# Nanobody design against a Pseudomonas fluorescens DUF1652 protein

The target is a DUF1652 domain-containing protein from Pseudomonas fluorescens. Its site is mostly helical, pairing an N-terminal stretch with a helix from later in the chain.

Target sequence: MFLSALELRNIVESSFLPKRCQCTLSPDLLMTVKVYSDGETDQVDLLKTGIDAKSLNGCREINDLIATLRSDMQDRASIQTLHPDRQAL

The starting binder is a 120-residue nanobody: QVQLQESGGGLVQAGGSLRLSCAASGSISGILMMGWYRQAPGKQRELVAAIFIMAFIAYANSVKGRFTISRDNAANTVYLQMNSLKPEDTAVYYCNVHKLLASGRTEEYWGQGTQVTVSS

Folding the sequences together gives this model.
């Protein structure tokens, strides 16, 4: 694979700008993506764990992941907008 | 639905430079990535460079420091500046675009390819 773990993390994190995003990889190549709410808060718009980074071996797989994460975040934001008192995984 | 028009290939001496262009037209909203792949005879197609949403850039190790990808968002055009060309860079270069559909799925588009030949 031509992408390093750092490059993969940078692609994922930058796909959510201007929102802050933290992407981490475990030694077993399990990826966690955390996207924070706007503003000066530690509230989370999306937390997705258990992503198998070994399967991210091309641009198609990476772009499919980004599409899925953005869709999941939009679903959570819609729920939060209707019922803003709770946000969960 | 996305049309890709490539240009800029040709024959060049080793150490020379070329600039490839790929203009995207049609239904261009939702583009996640624009990039370049290349395929030499008898080899698998390989990624050369890609520019992702919000301008993150990835390069193949074999071209780092020699090739530069850039994008003109107003023209929906991606460029590949290729400097210090080597015979090993000889290949057909393909423009590639990934687009996010309204369904949440992705779709991939390819150009026709442009030949780059580097003579020793």
């Amino acid at each position: 694979m031509f992408l390093s773990a750092l490059e993969l993390r940078n692609i994922v994190e930058s796909s959510f700008l201007p929102k802050r995003c933290q992407c981490t990889l475990s030694p077993d190549l399990l990826m966690t993506v955390k996207v924070y709410s706007d503003g000066e808060t530690d509230q989370v718009d999306l937390l997705k764990t258990g992503i198998d980074a070994k399967s991210l071996n091309g641009c198609r797989e990476i772009n499919d992941l980004i599409a899925t994460l953005r869709s999941d975040m939009q679903d959570r934001a819609s729920i939060q907008t209707l019922h803003p008192d709770r946000q969960a995984l | 639905q996305v049309q890709l028009q490539e240009s800029g290939g040709g024959l060049v001496q080793a150490g020379g430079s070329l600039r490839l262009s790929c203009a995207a037209s049609g239904s261009i909203s939702g583009i996640l990535m624009m990039g370049w792949y290349r395929q030499a005879p008898g080899k698998q197609r390989e990624l050369v460079a890609a520019i992702f949403i919000m301008a993150f850039i990835a390069y193949a190790n074999s071209v780092k420091g020699r090739f530069t990808i850039s994008r003109d968002n107003a023209a929906n055009t991606v460029y590949l500046q290729m400097n210090s060309l080597k015979p090993e860079d000889t290949a057909v270069y393909y423009c590639n675009v990934h687009k996010l559909l309204a369904s949440g799925r992705t779709e991939e588009y390819w150009g026709q390819g442009t030949q780059v030949t580097v003579s020793s």

Numbering is sequential along each chain, with no antibody scheme. All structures here, and all gains, losses and ties, are computed rather than measured. Each mutant is made from the running best and compared with it. Swaps always refer to the binder.

1. L100E+T106I, both in CDR3, is predicted to strengthen binding greatly. E100 keeps the leucine's contact with target A67 and adds a salt bridge to target R70. I106 gives up a hydrogen bond to target D64, but packs against target R60, N63, D64 and A67 and bonds to R60 through its backbone. Charge pairing and broader packing may both contribute. This mutant becomes the running best.

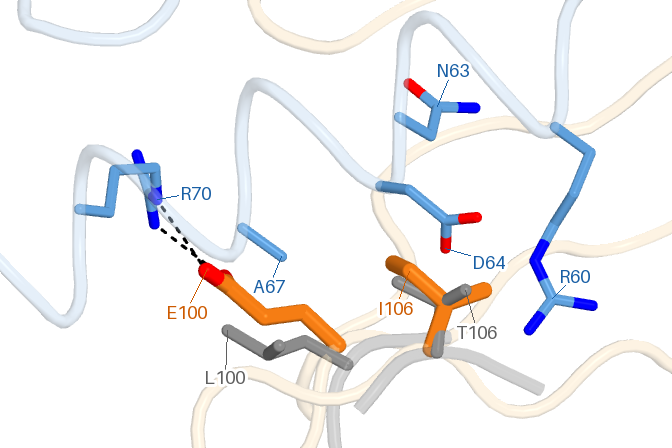
L100E+T106I beside target R60, N63, D64, A67 and R70, with old side chains gray, new ones orange and target residues blue. In every panel, a dashed line is a polar contact in that particular model; some don't hold up in repeat predictions, and the text doesn't count them.

2. F52N in CDR2 is computed to be highly unfavorable. F52 lies against target I11, C59 and N63, bridging both parts of the site, and the mutant has no reliable pose. A small amide probably cannot replace that packing in this background.

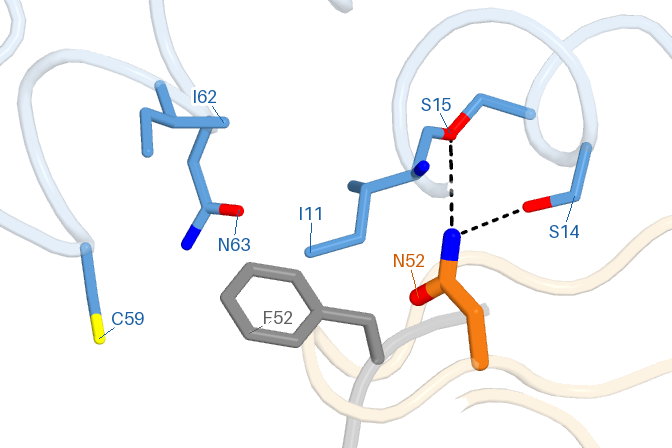
F52N with target I11, S14, S15, C59 and N63.

3. With L32F+F56I+H98L, predicted binding is much weaker. The swaps span all three CDRs: L32 had rested on target N63 and I66, F56 on target E7, N10 and I11, and H98 on target C59 and R60, with a hydrogen bond to N63. No convincing complex emerges, and the blame cannot be divided.

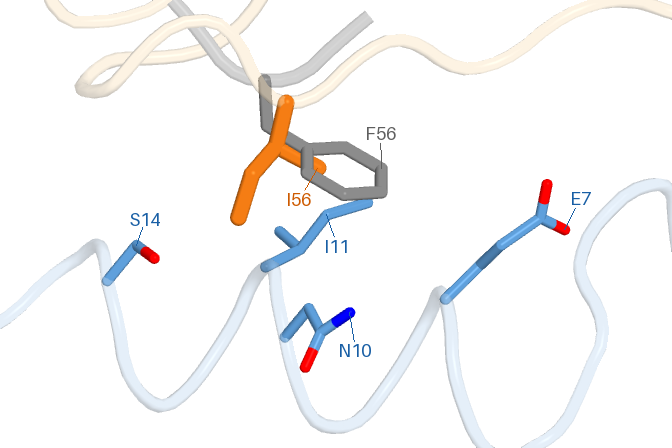
F56I with target E7, N10, I11 and S14.

4. F56W+H98L+G104A is predicted to be harmful. W56 keeps target N10 and I11 but loses E7, while L98 packs on target R60 and N63 without the histidine's hydrogen bond. In CDR3, A104 settles against target A67, and E100 stops packing on target R70. The lost contacts may outweigh the new ones.

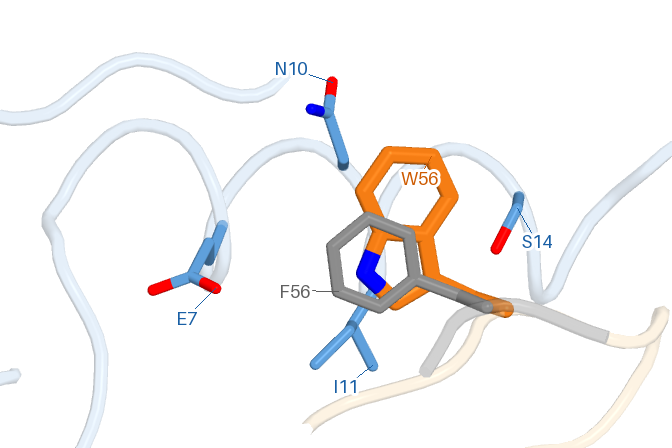
F56W with target E7, N10, I11 and S14.

5. H98N is predicted to be harmless, with no clear gain. Asparagine keeps the hydrogen bond to target N63 and packs there, while letting go of target C59 and R60. Those two contacts therefore seem dispensable here. The running best keeps H98.

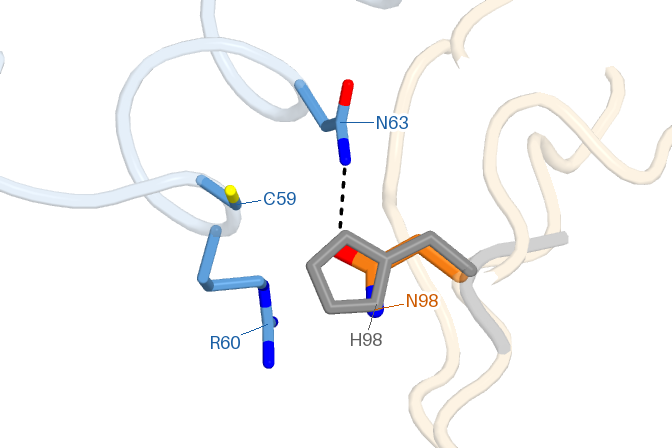
H98N with target C59, R60 and N63.

6. I53P in CDR2 is predicted to weaken binding. Isoleucine leans on target S15, whereas proline only grazes target S14. Lost packing could explain this, as could proline's restriction of the loop backbone.

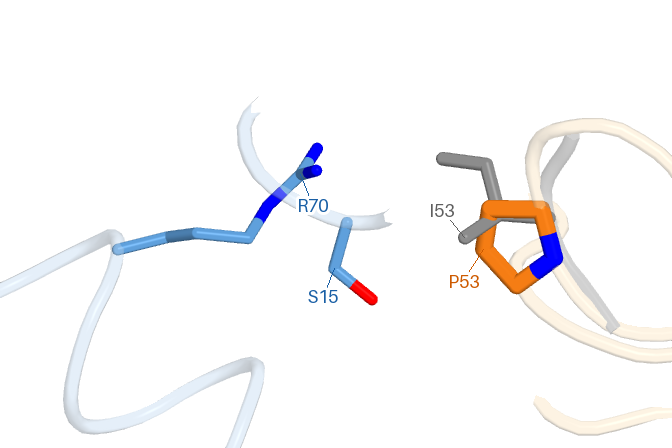
I53P with target S15 and R70.

7. For F52H+I53V, predicted binding is far weaker. The mutant cannot be placed with confidence. A more polar ring replaces the one against target I11, C59 and N63, and the side chain at target S15 is shortened, so both swaps plausibly erode packing.

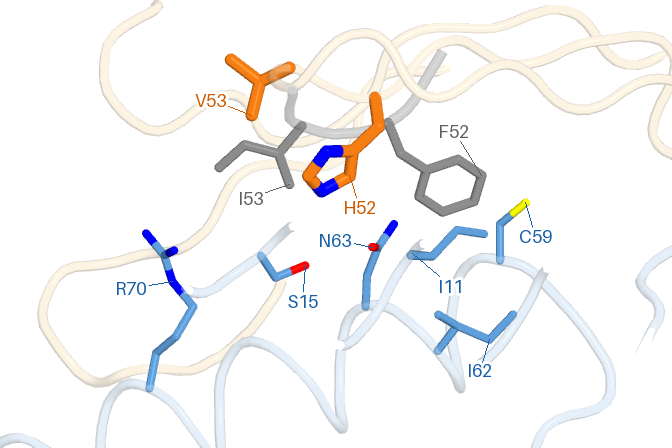
F52H+I53V laid onto the earlier design's pose, with target I11, S15, C59 and N63.

8. L32M+A58S+G104L is computed to be unfavorable. M32 keeps target N63 and I66. In CDR2, A58 had only brushed target F2 and L3, and S58 now hydrogen-bonds to target E7. L104 reaches target R70 and S71, while E100 loses target A67. These contacts do not readily explain the decline.

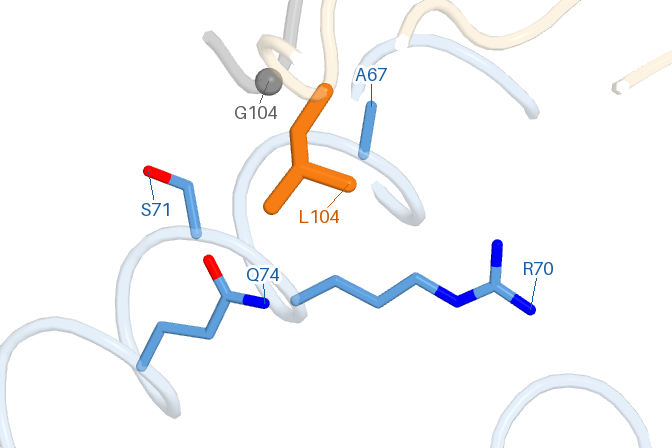
G104L with target A67, R70, S71 and Q74.

9. M54G in CDR2 is predicted to be helpful. Methionine had packed on target S14 and L17, while glycine scarcely meets S14. E100 also loses target A67, and I106 loses its backbone bond to target R60. The contacts do not account for the gain, though glycine may let the loop take an easier shape. G54 joins the running best.

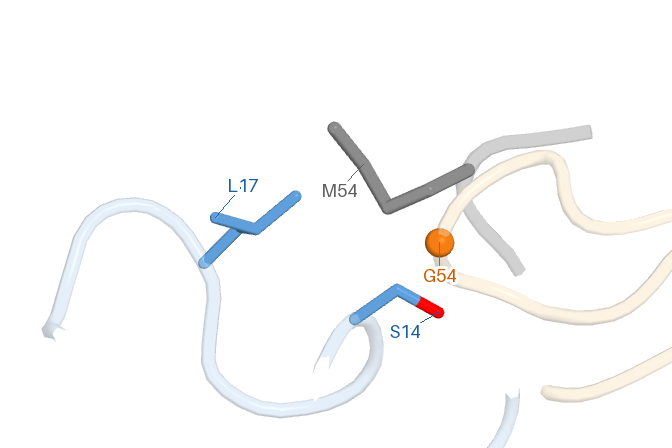
M54G with target S14 and L17.

10. G54R+A58V+I106L leaves predicted binding about the same. R54 packs on target S14 and L17 and hydrogen-bonds to the L17 backbone. V58 reaches target L3, while L106 keeps target N63 and D64 but loses R60. Gains and losses may cancel, and none of the swaps is kept.

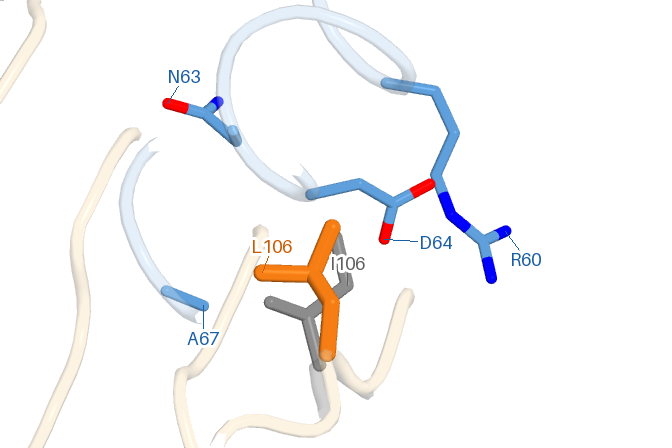
I106L with target R60, N63, D64 and A67.

11. L32K+F56L+A58S is predicted to be very harmful. No dependable pose remains. The swaps put a charge where L32 packed on target N63, remove the ring over target E7, N10 and I11, and add a hydroxyl near target F2 and L3. Any of these could contribute.

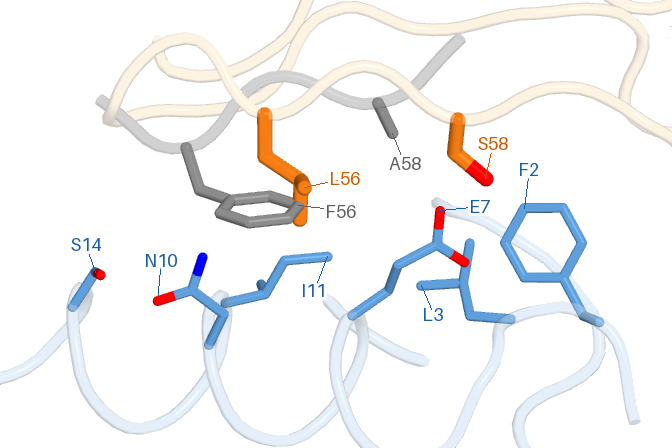
F56L+A58S with target F2, L3, E7, N10 and I11.

12. Predicted binding is weaker with G54L+H98N+A102L. L54 packs on target L17, and N98 again holds target N63 while losing C59 and R60. In CDR3, L102 is as marginal at target S71 as alanine was. H98N was neutral in mutant 5, so suspicion falls on the added leucines, though the contacts show no clear cause.

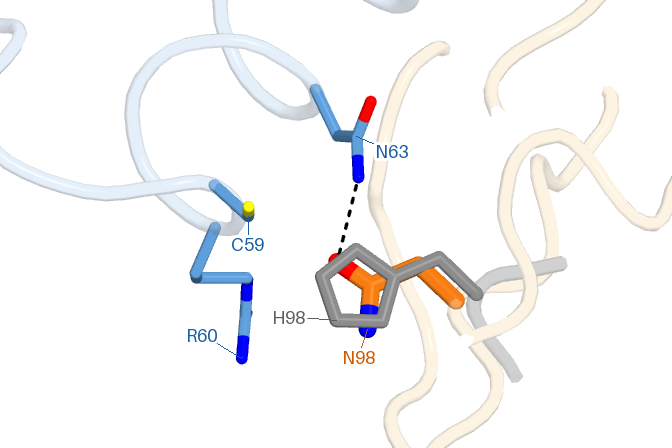
H98N with target C59, R60 and N63.

13. F52N, now in the G54 background, is predicted to weaken binding sharply. With the ring gone from target I11, C59 and N63, the pose is again uncertain. Glycine at 54 evidently does not compensate.

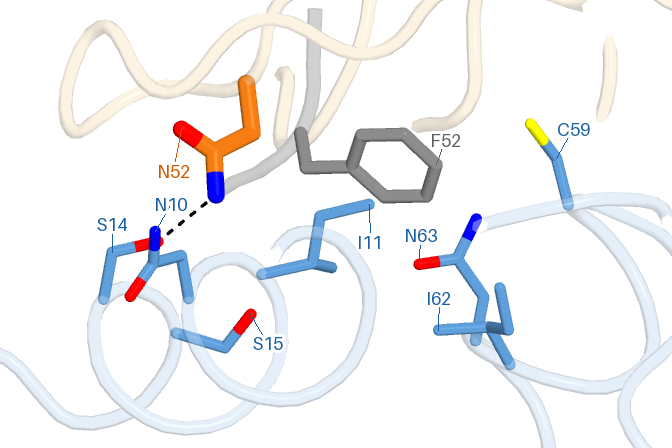
F52N with target I11, S14, S15, C59 and N63.

14. F52N+A58L+I106S is computed to be favorable. N52 now hydrogen-bonds to target S14, S15 and the I11 backbone. L58 packs on target L3, E7 and I11, and S106 exchanges isoleucine's packing for hydrogen bonds to the side chain and backbone of target D64. In CDR1, M33 gains target I11 and L32 gains target I66 and R70, while in CDR3, H98 loses its hydrogen bond to target N63.

Since F52N alone fares so poorly, it appears to need one or both partners. Perhaps L58 and M33 take over covering target I11, freeing position 52 for a polar role. All three swaps enter the running best.

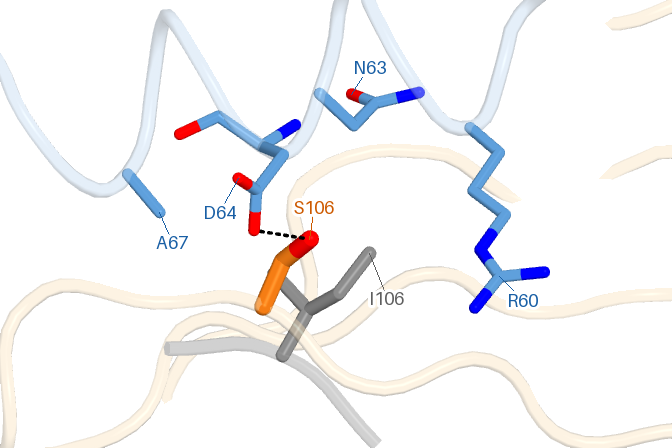
I106S with target R60, N63, D64 and A67.

15. M33I+E100K is computed to be strongly unfavorable. The complex is no longer modelled reliably. M33 had spanned target I11, C59 and N63, which a shorter, branched chain may not manage. K100 replaces the salt-bridge partner of target R70 with a like charge that probably repels it.

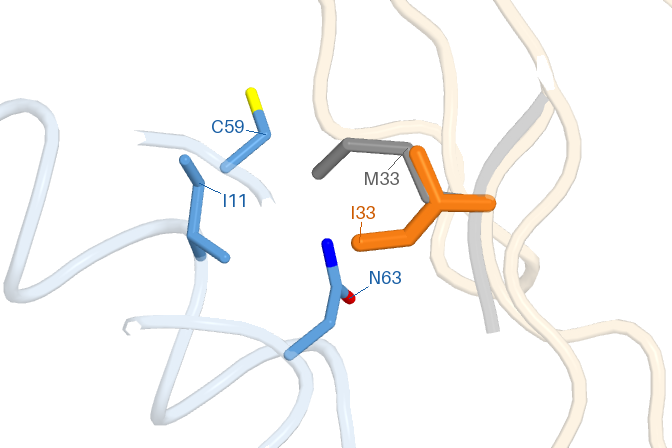
M33I laid onto the earlier design's pose, with target I11, C59 and N63.

16. L58Y+H98L is predicted to weaken binding greatly. No trustworthy pose is found. Tyrosine may be too large for leucine's place against target L3, E7 and I11. However, H98L also alters the side chain against target C59, R60 and N63, and it appears in two earlier declines.

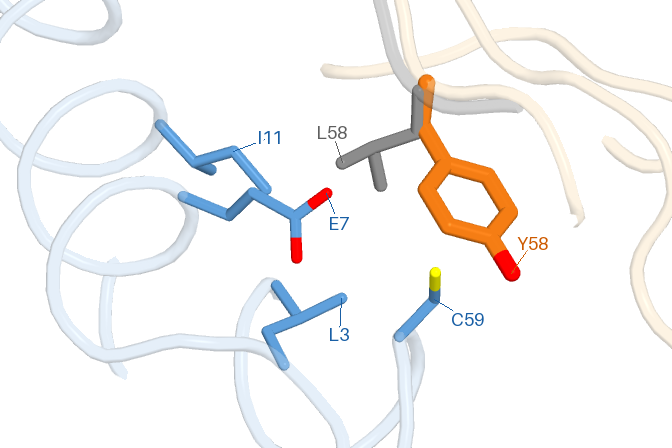
L58Y laid onto the earlier design's pose, with target L3, E7, I11 and C59.

17. With L32F+N52L, predicted binding is much weaker. The binder has no well-defined placement. L52 cannot make asparagine's side-chain hydrogen bonds around target I11, S14 and S15, and F32 may crowd leucine's space against target N63, I66, A67 and R70. Neither swap is tested alone.

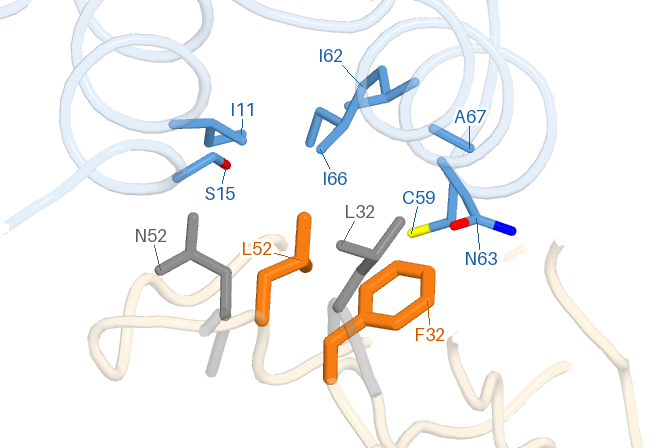
L32F+N52L with target I11, S15, N63, I66 and A67.

The overall best is mutant 14, which differs from the start by F52N+M54G+A58L+L100E+T106S. It has a confidently modelled interface and far stronger predicted binding than the start.

Final sequence: QVQLQESGGGLVQAGGSLRLSCAASGSISGILMMGWYRQAPGKQRELVAAINIGAFILYANSVKGRFTISRDNAANTVYLQMNSLKPEDTAVYYCNVHKELASGRSEEYWGQGTQVTVSS

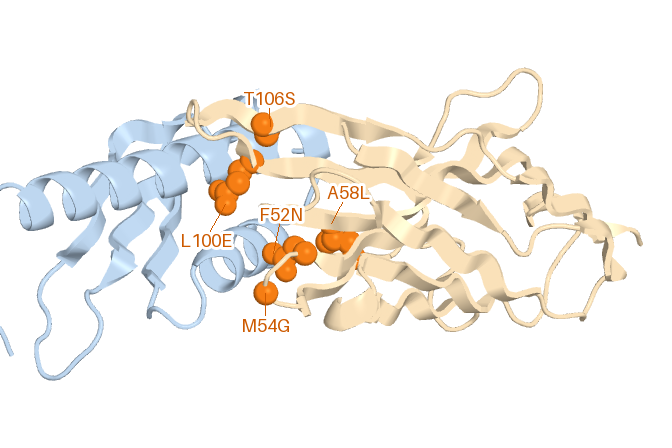
The final complex, with the target pale blue, the binder pale orange and side chains that differ from the start as orange spheres.

The predictions favor a binder that covers the target's N-terminal stretch with nonpolar side chains: F56 over target E7, N10 and I11, L58 over L3, E7 and I11, and I53 against S15. Framework L47 rests on target F2, and M33 links target I11 to C59 and N63. At binder position 52, they favor phenylalanine in the earlier backgrounds, and hydrogen-bonding asparagine only in company with L58 and S106. Position 54 does well with no side chain.

Along the later helix, the favored arrangement has L32 against target N63, I66, A67 and R70, a polar histidine at 98 (asparagine ties in an earlier background), and an acidic residue at 100 facing target R70. Target D64 receives hydrogen bonds from S106 and a salt bridge from binder R105, while the G104 backbone bonds to target T68.

The predictions disfavor F52N alone and proline at 53. They also count against replacing L32, M33, F56 or G104, and against leucine at 98, lysine at 100 or tyrosine at 58, although those swaps are seen only in combinations.